# Nanobody replacements against a Treponema PIN domain-containing protein

The target was a PIN domain-containing protein from Treponema.

Target sequence: MNGNILDTNIIIHILKGDSIVAGEAKKAGLIYIPVIVLGELMFGAEKSNLKQSNKEKYLRFCLSYPLLDVTRDVAQKYGKLKNILQTNGDILPENDIWISAIAITNEMTIITKDKHFERIPDLRIIKL

Starting nanobody, numbered sequentially along the chain like the target: EVQLVESGGGLVQAGGSLRLSCVASGITIEESQMAWYRQPPGNERDWVATIHGDQTGYADSVKGRFTVSRDNAKNTLYLQMNSLEPEDTATYYCWDSEAFIWGQGTLVTVSS

Predicted complex (target, then binder):
Amino acid sequence: MNGNILDTNIIIHILKGDSIVAGEAKKAGLIYIPVIVLGELMFGAEKSNLKQSNKEKYLRFCLSYPLLDVTRDVAQKYGKLKNILQTNGDILPENDIWISAIAITNEMTIITKDKHFERIPDLRIIKL
Amino acid sequence: EVQLVESGGGLVQAGGSLRLSCVASGITIEESQMAWYRQPPGNERDWVATIHGDQTGYADSVKGRFTVSRDNAKNTLYLQMNSLEPEDTATYYCWDSEAFIWGQGTLVTVSS
């Protein structure tokens, strides 16, 4: 086990001052950020009334932690996961499948509030 | 006031070693995730190594050559850099997740 990743919702909670979520993330150990999660935050900033301010805030937070990229191995894992989920009739947002592929490939735990991740085989989860 | 102060940079020949220090004041670093980043001349700041408790992580480019460690009694973060290469030339920065701050940096120059 090489660390923990934060999903987008967890980062939003931390940045809004949720001390319980921040404390639980700190207790888990090393934090990494998937590049897909940064992409979701950048999209959120583009939609907002305070585009530049939100971009700066999200970049400052995310670039202070190691970023995890979509690699060839991650892409291979994604393909396998998507097929398993489709065969089982489990429907998840595409980004959650990519984030899970990053986590599994890097042997990391996802910290999340989202029950969707429980459907993904071999995924380690800290559910807040 | 919270401060991080890096030191230990300098000029070194390729193949050499340096140890960087980051002394924290105004905070206790024992429970925080801390990291080393570096900014090569004319480039963006890149992650180098991170530590939280007993867990460590390294960028692929430094794995096996650099070691991050912490002395909680001295409230100090270290980066041991061995087998230095010219590509390691950069200003090295210390970062702390609890204070969410950067130090001022220490310059490492690796010559051929």

Every structure and outcome here was computed, and none was measured in a laboratory.

## Step 1: threonine 56 to proline

With threonine 56 to proline, in the binder's CDR2, interaction with the target was predicted to be essentially unaffected. Both threonine and proline only grazed the target's Leu30, so the position probably contributed little. Elsewhere, binder Gln55 lost its hydrogen bond to the Leu30 backbone and binder Phe100 came off target Arg60, at no evident cost. The starting design remained the running best.

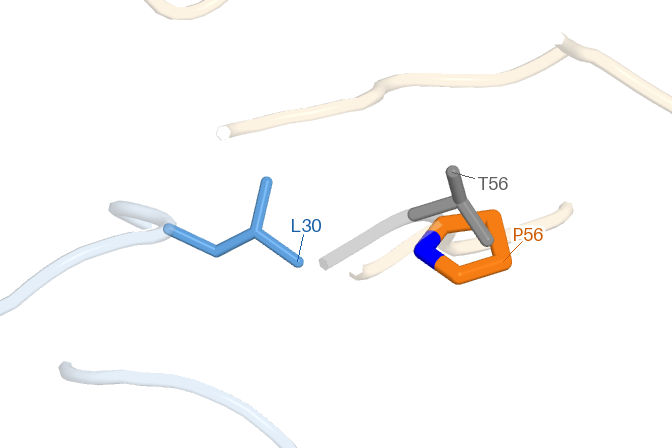
Threonine 56 to proline beside target Leu30, with the old side chain in gray, the new one in orange and the target in blue. Dashes in these pictures mark polar contacts in a single prediction; a bond that most other predictions lack is treated as absent in the text.

## Step 2: isoleucine 51 to leucine, serine 97 to glutamine and glutamate 98 to threonine

This step combined isoleucine 51 to leucine in CDR2 with serine 97 to glutamine and glutamate 98 to threonine in CDR3. Predicted affinity worsened sharply. Ile51 and Ser97 had made only marginal contact with the target's Leu30 and Tyr65, respectively, while Glu98 had formed a salt bridge with its Lys26. The variant could not be placed reliably on the target, and no single replacement could be blamed. All three were dropped.

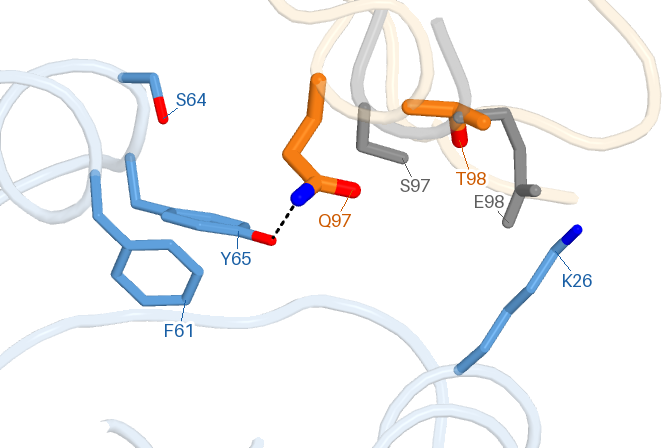
Serine 97 to glutamine and glutamate 98 to threonine, with target Lys26, Phe61, Ser64 and Tyr65.

## Step 3: glutamate 98 to lysine

Glutamate 98 to lysine, on its own, probably impaired binding severely: the prediction no longer settled on a binding position. The replacement put a positive charge where an acid had paired with Lys26, in a helix of the target. Repulsion between the two lysines was a plausible cause, and this result did not establish that the salt bridge itself was needed. Glu98 was retained.

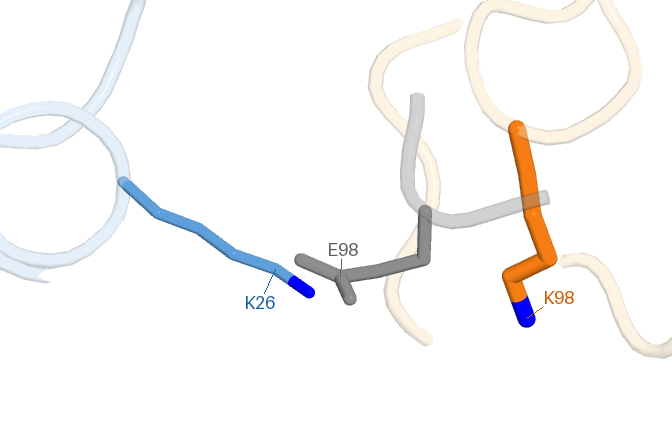
Glutamate 98 to lysine, with target Lys26.

## Step 4: glutamine 33 to tyrosine

For glutamine 33 to tyrosine, in CDR1, the predicted change in binding was a decrease. Gln33 had rested against the target's Leu30, Ile31 and Tyr65 and hydrogen-bonded to the Ile31 backbone. Tyrosine kept all of these contacts, but binder His52 lost both its hydrogen bond to the target's Gly29 backbone and its contact with Leu30. The larger ring may have crowded this part of the interface at a neighbor's expense. The replacement was not kept.

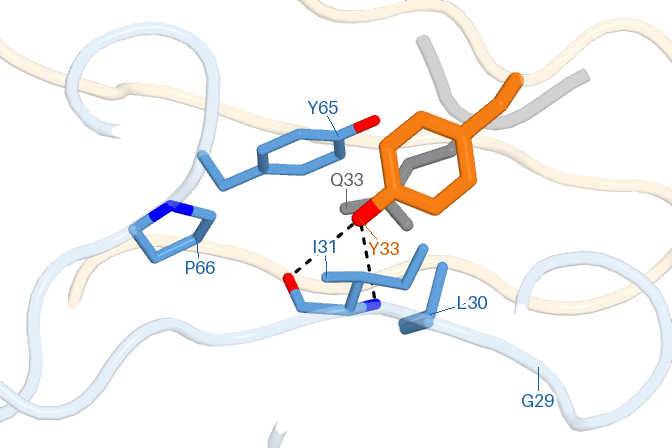
Glutamine 33 to tyrosine among target Gly29, Leu30, Ile31, Tyr65 and Pro66.

## Step 5: glutamine 55 to tryptophan

With glutamine 55 to tryptophan, in CDR2, the modelled interaction was strongly disfavored. Gln55 had lain against the target's Leu30 and hydrogen-bonded to its backbone, whereas the variant had no dependable placement. A slender, flexible polar side chain can reach a loop backbone in ways that a rigid indole cannot, which may explain the loss. The starting design stayed the running best.

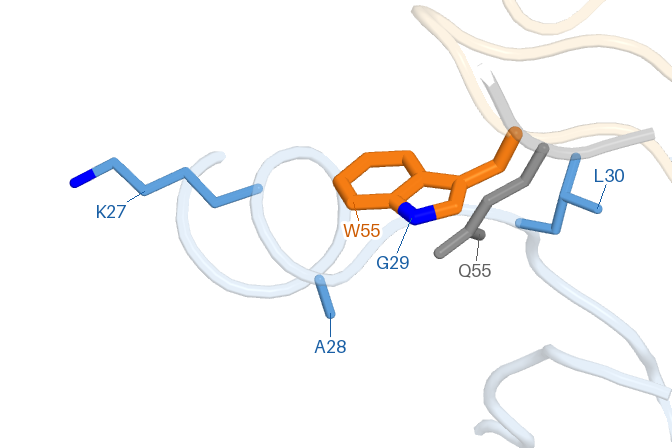
Glutamine 55 to tryptophan beside target Lys27, Ala28, Gly29 and Leu30.

## Step 6: histidine 52 to lysine, glutamine 55 to glutamate and glutamate 98 to glutamine

Histidine 52 to lysine and glutamine 55 to glutamate, both in CDR2, came together with glutamate 98 to glutamine in CDR3. Predicted affinity improved.

His52 had touched the target's Lys26, Gly29 and Leu30, with a hydrogen bond to the Gly29 backbone. Lys52 stayed against Gly29 and Leu30 and bonded to the backbone of Ala25, Lys26, Ala28 and Gly29. There a target helix gives way to a loop, and the exposed carbonyls at such a helix end suit a lysine's ammonium group. Glu55 preserved glutamine's contacts with Leu30. Gln98 gave up the Lys26 salt bridge and made no lasting contact, so that bridge was dispensable in this combination.

The lysine's bonds offered an attractive explanation, but none of the replacements was tested alone. All three entered the running best.

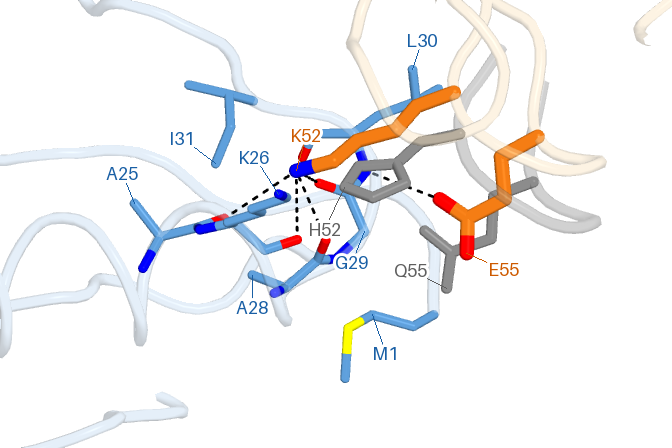
Histidine 52 to lysine and glutamine 55 to glutamate, with target Ala25, Lys26, Ala28, Gly29, Leu30 and Ile31.

## Step 7: glutamine 33 to tryptophan

Glutamine 33 to tryptophan was expected to weaken binding greatly. The nanobody shifted to a different position, with Trp33 against the target's Leu63 and Ser64. Glutamine's contacts with Leu30, Ile31 and Tyr65 were gone, as was its bond to the Ile31 backbone. Together with the tyrosine result, this suggested a site with little room for large aromatic rings. Gln33 stayed.

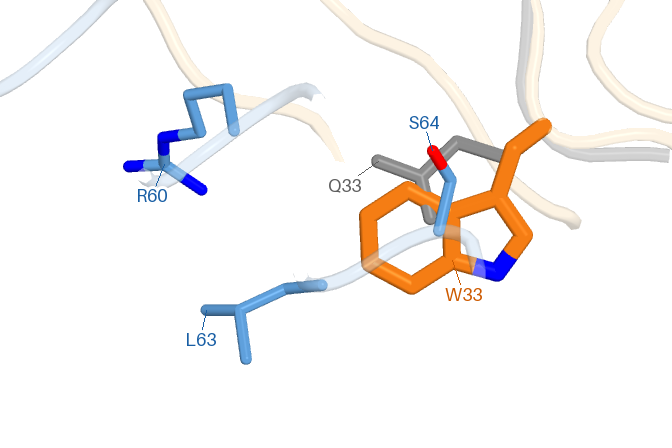
Glutamine 33 to tryptophan with target Arg60, Leu63 and Ser64, the old binder laid onto the new pose.

## Step 8: glutamine 33 to tyrosine, glutamate 55 to tryptophan and phenylalanine 100 to tyrosine

For glutamine 33 to tyrosine, glutamate 55 to tryptophan and phenylalanine 100 to tyrosine together, the computed change in binding was a large decrease. No credible arrangement of the complex emerged. Beforehand, Gln33 and Glu55 had bonded to the backbone of the target's Ile31 and Leu30, respectively. Phe100, in CDR3, had leaned on target Phe61 and made a backbone hydrogen bond to Arg60. Tyr33 and Trp55 had each fared poorly alone and were the likelier causes, though this step could not separate the three. None was kept.

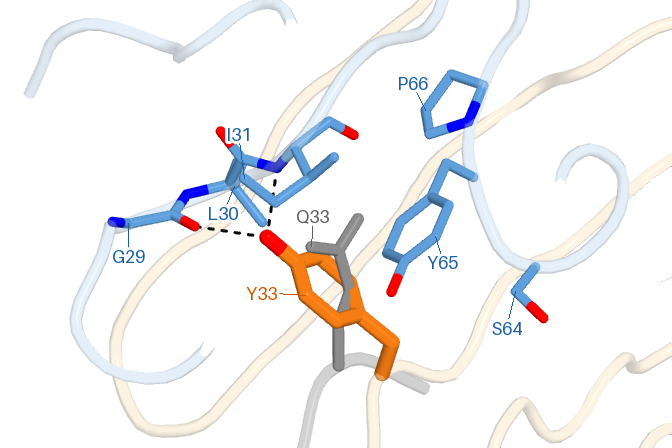
Glutamine 33 to tyrosine, with target Gly29, Leu30, Ile31, Ser64, Tyr65 and Pro66.

## Step 9: isoleucine 101 to tyrosine

With isoleucine 101 to tyrosine, in CDR3, interaction with the target was predicted to be favored. Neither residue touched the target consistently, so direct contact did not explain the gain.

The interface did shift elsewhere. Binder Glu31 came against target Lys26, and the backbone of binder Ser97 bonded to target Ser64. Binder Trp95 traded its bond and packing with Ser64 for a bond to the Arg60 backbone, while binder Thr50 left Leu30. The tyrosine may have acted indirectly, by changing how CDR3 sat. It joined the running best.

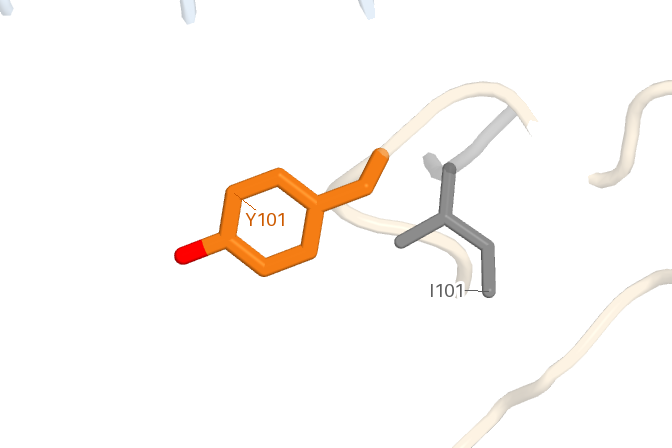
Isoleucine 101 to tyrosine, with the old binder laid onto the new pose and no target residue near enough to draw.

## Step 10: phenylalanine 100 to glutamate

Phenylalanine 100 to glutamate probably made little difference to binding. The ring had rested on the target's Arg60, while glutamate only brushed it and formed no salt bridge despite the complementary charge. The aromatic contact therefore seemed to be worth little. The running best kept Phe100.

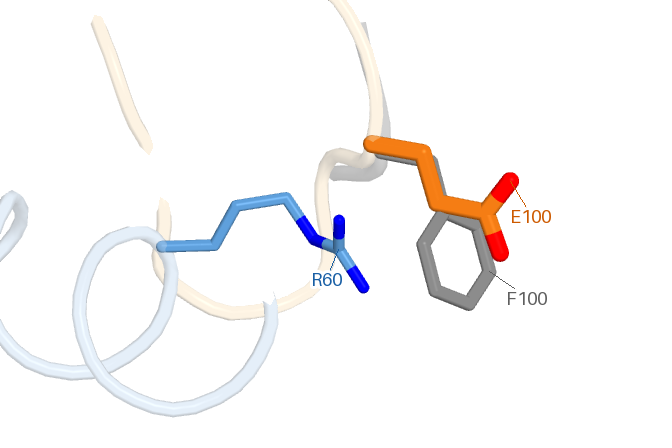
Phenylalanine 100 to glutamate beside target Arg60.

## Step 11: alanine 35 to phenylalanine

For alanine 35 to phenylalanine, in CDR1, the predicted change was a steep fall in binding. Alanine's methyl group had sat against the target's Ser64, and with phenylalanine the complex had no trustworthy structure. A site approached so closely by such a short side chain probably could not hold a benzyl group. The replacement was discarded.

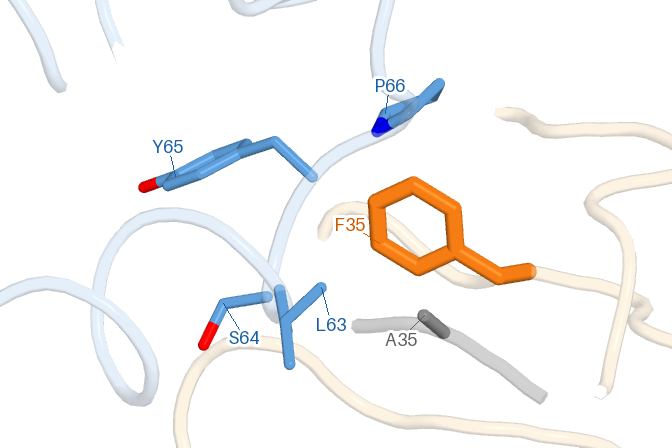
Alanine 35 to phenylalanine, with target Leu63, Ser64, Tyr65 and Pro66.

## Step 12: alanine 35 to valine

With alanine 35 to valine, the modelled interaction was strongly favored. Where alanine had met the target's Ser64, valine packed against Tyr65. The binder's framework residue Trp47 gained contact with target Tyr32 and a hydrogen bond to the Leu67 backbone, and binder Thr50 returned to Leu30. Binder Trp95 lost its bond and packing with Arg60.

Valine's small, branched hydrocarbon side chain apparently filled space that alanine left open, without the bulk of phenylalanine, and may have seated the framework better against the target's loops. This design became the running best.

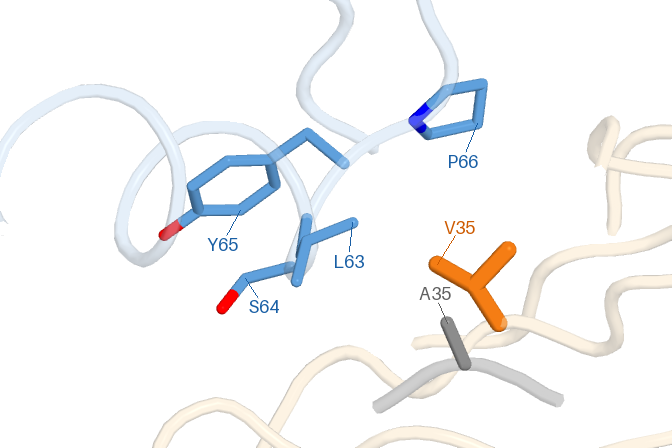
Alanine 35 to valine, with target Leu63, Ser64, Tyr65 and Pro66.

## Step 13: phenylalanine 100 to aspartate

After phenylalanine 100 to aspartate, predicted affinity was roughly maintained. Aspartate exchanged the ring's packing on target Arg60 for a salt bridge, and the backbone of binder Ala99 also bonded to that arginine. Charged groups must shed water to pair, which may be why these additions brought no clear benefit. The running best was unchanged.

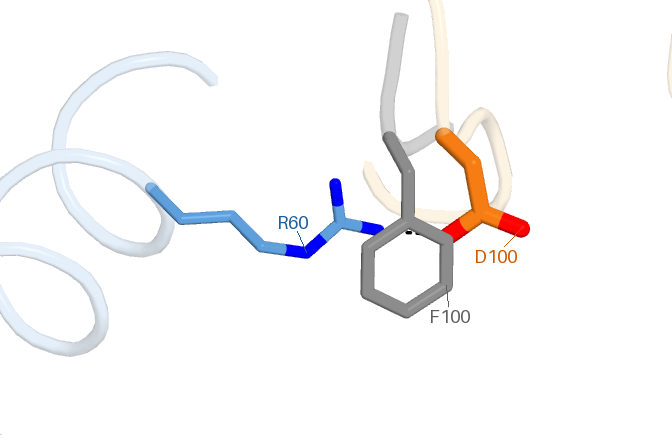
Phenylalanine 100 to aspartate beside target Arg60.

## Step 14: tryptophan 95 to serine

Tryptophan 95 to serine, in CDR3, probably impaired binding. The indole had packed against Leu63 in a target helix, whereas serine scarcely reached Ser64, and binder Val35 lost its contact with Tyr65. New hydrogen bonds formed from binder Tyr37 to the target's Ser64 and Tyr65 backbone, and from binder Ser97 to the Ser64 backbone. They apparently could not make up for the lost hydrophobic packing. Trp95 was retained.

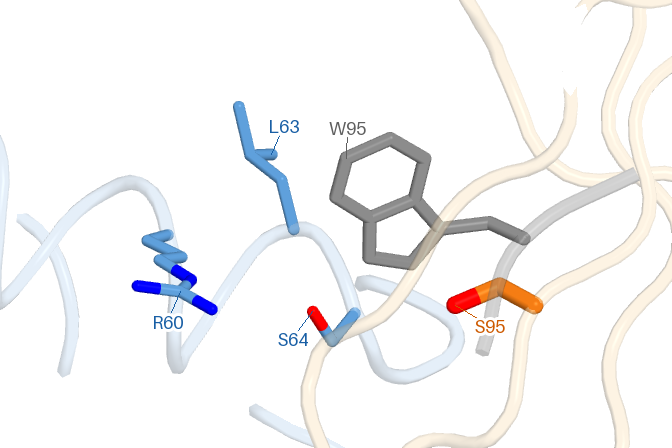
Tryptophan 95 to serine, with target Arg60, Leu63 and Ser64.

## Step 15: phenylalanine 100 to glutamate, with Val35 present

For phenylalanine 100 to glutamate, now in the design carrying Val35, no appreciable change in binding was predicted. As in step 10, the ring's packing on target Arg60 gave way to a glancing contact. The position's tolerance thus held in both backgrounds, and the running best stood.

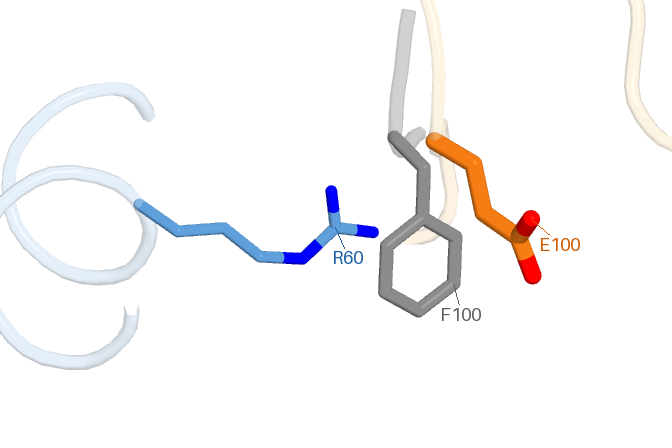
Phenylalanine 100 to glutamate, with target Arg60.

## Step 16: phenylalanine 100 to tyrosine

With phenylalanine 100 to tyrosine, the computed interaction was largely unaffected. Tyrosine lay on target Arg60 as phenylalanine had, and its hydroxyl added no evident contact. This supported the inference that the loss in step 8 arose at positions 33 and 55, although the background differed. Phe100 stayed.

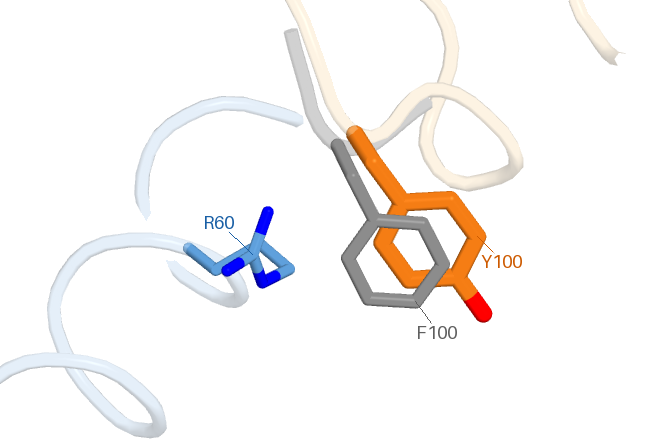
Phenylalanine 100 to tyrosine beside target Arg60.

## Step 17: valine 35 to alanine, glycine 57 to alanine and alanine 99 to serine

This step joined valine 35 to alanine in CDR1, glycine 57 to alanine in CDR2 and alanine 99 to serine in CDR3. Predicted affinity worsened.

Before and after, position 57 only skimmed the target's Leu30 and Tyr32, and position 99 its Arg60. Position 35 fell back from Tyr65 to Ser64. Binder Trp47 lost its Tyr32 contact and Leu67 backbone bond, while binder Trp95 regained its interactions with Arg60. This largely reversed step 12, pointing to the loss of valine, though the other replacements could have contributed. None was carried forward.

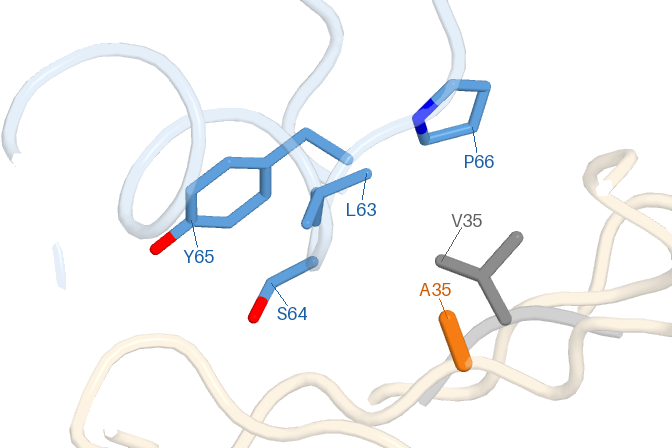
Valine 35 to alanine, with target Leu63, Ser64, Tyr65 and Pro66.

## The best design and what the target favored

The best design overall came from step 12. It carried alanine 35 to valine, histidine 52 to lysine, glutamine 55 to glutamate, glutamate 98 to glutamine and isoleucine 101 to tyrosine. Its interface was modelled with confidence, and it was predicted to bind far better than the starting nanobody.

Final sequence: EVQLVESGGGLVQAGGSLRLSCVASGITIEESQMVWYRQPPGNERDWVATIKGDETGYADSVKGRFTVSRDNAKNTLYLQMNSLEPEDTATYYCWDSQAFYWGQGTLVTVSS

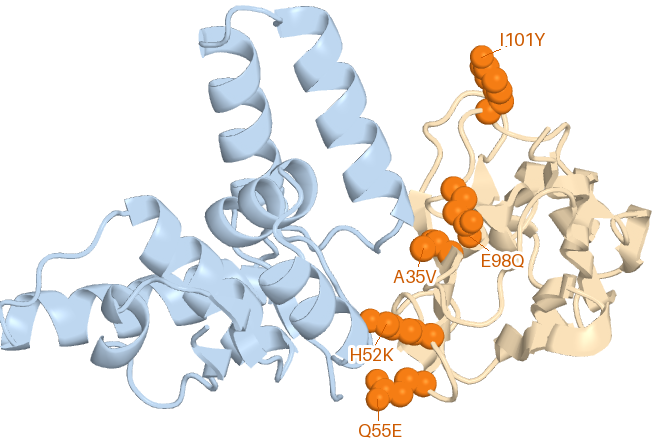
The whole final complex, with the target in pale blue, the binder in pale orange and the side chains that differ from the start as orange spheres.

Along the target's stretch from Ala25 to Ile31, the predictions favored slender polar side chains that reached the backbone. Binder Gln33 bonded to Ile31, Glu55 to Leu30 and Lys52 to the helix end, although the last two were introduced only in combination. Binder Glu31 supplied a salt bridge to Lys26.

Around the target's Leu63 to Leu67, they favored hydrophobic packing of the right size: a small branched valine at binder position 35 against Tyr65, and a large tryptophan at 95 against Leu63. Binder Tyr37 and Trp102 also met Leu63, Trp47 covered Tyr32 and Pro66 and bonded to Leu67, and Thr50 spanned Leu30 and Pro66. Tyr101 was favored without steady contact of its own, while position 100 accepted aromatic and acidic residues alike.

The predictions disfavored large aromatics at binder positions 33, 35 and 55, lysine at 98, and shrinking Trp95 to serine. Added hydrogen bonds or salt bridges did not by themselves improve predicted binding, and were best sought with the hydrophobic packing left intact.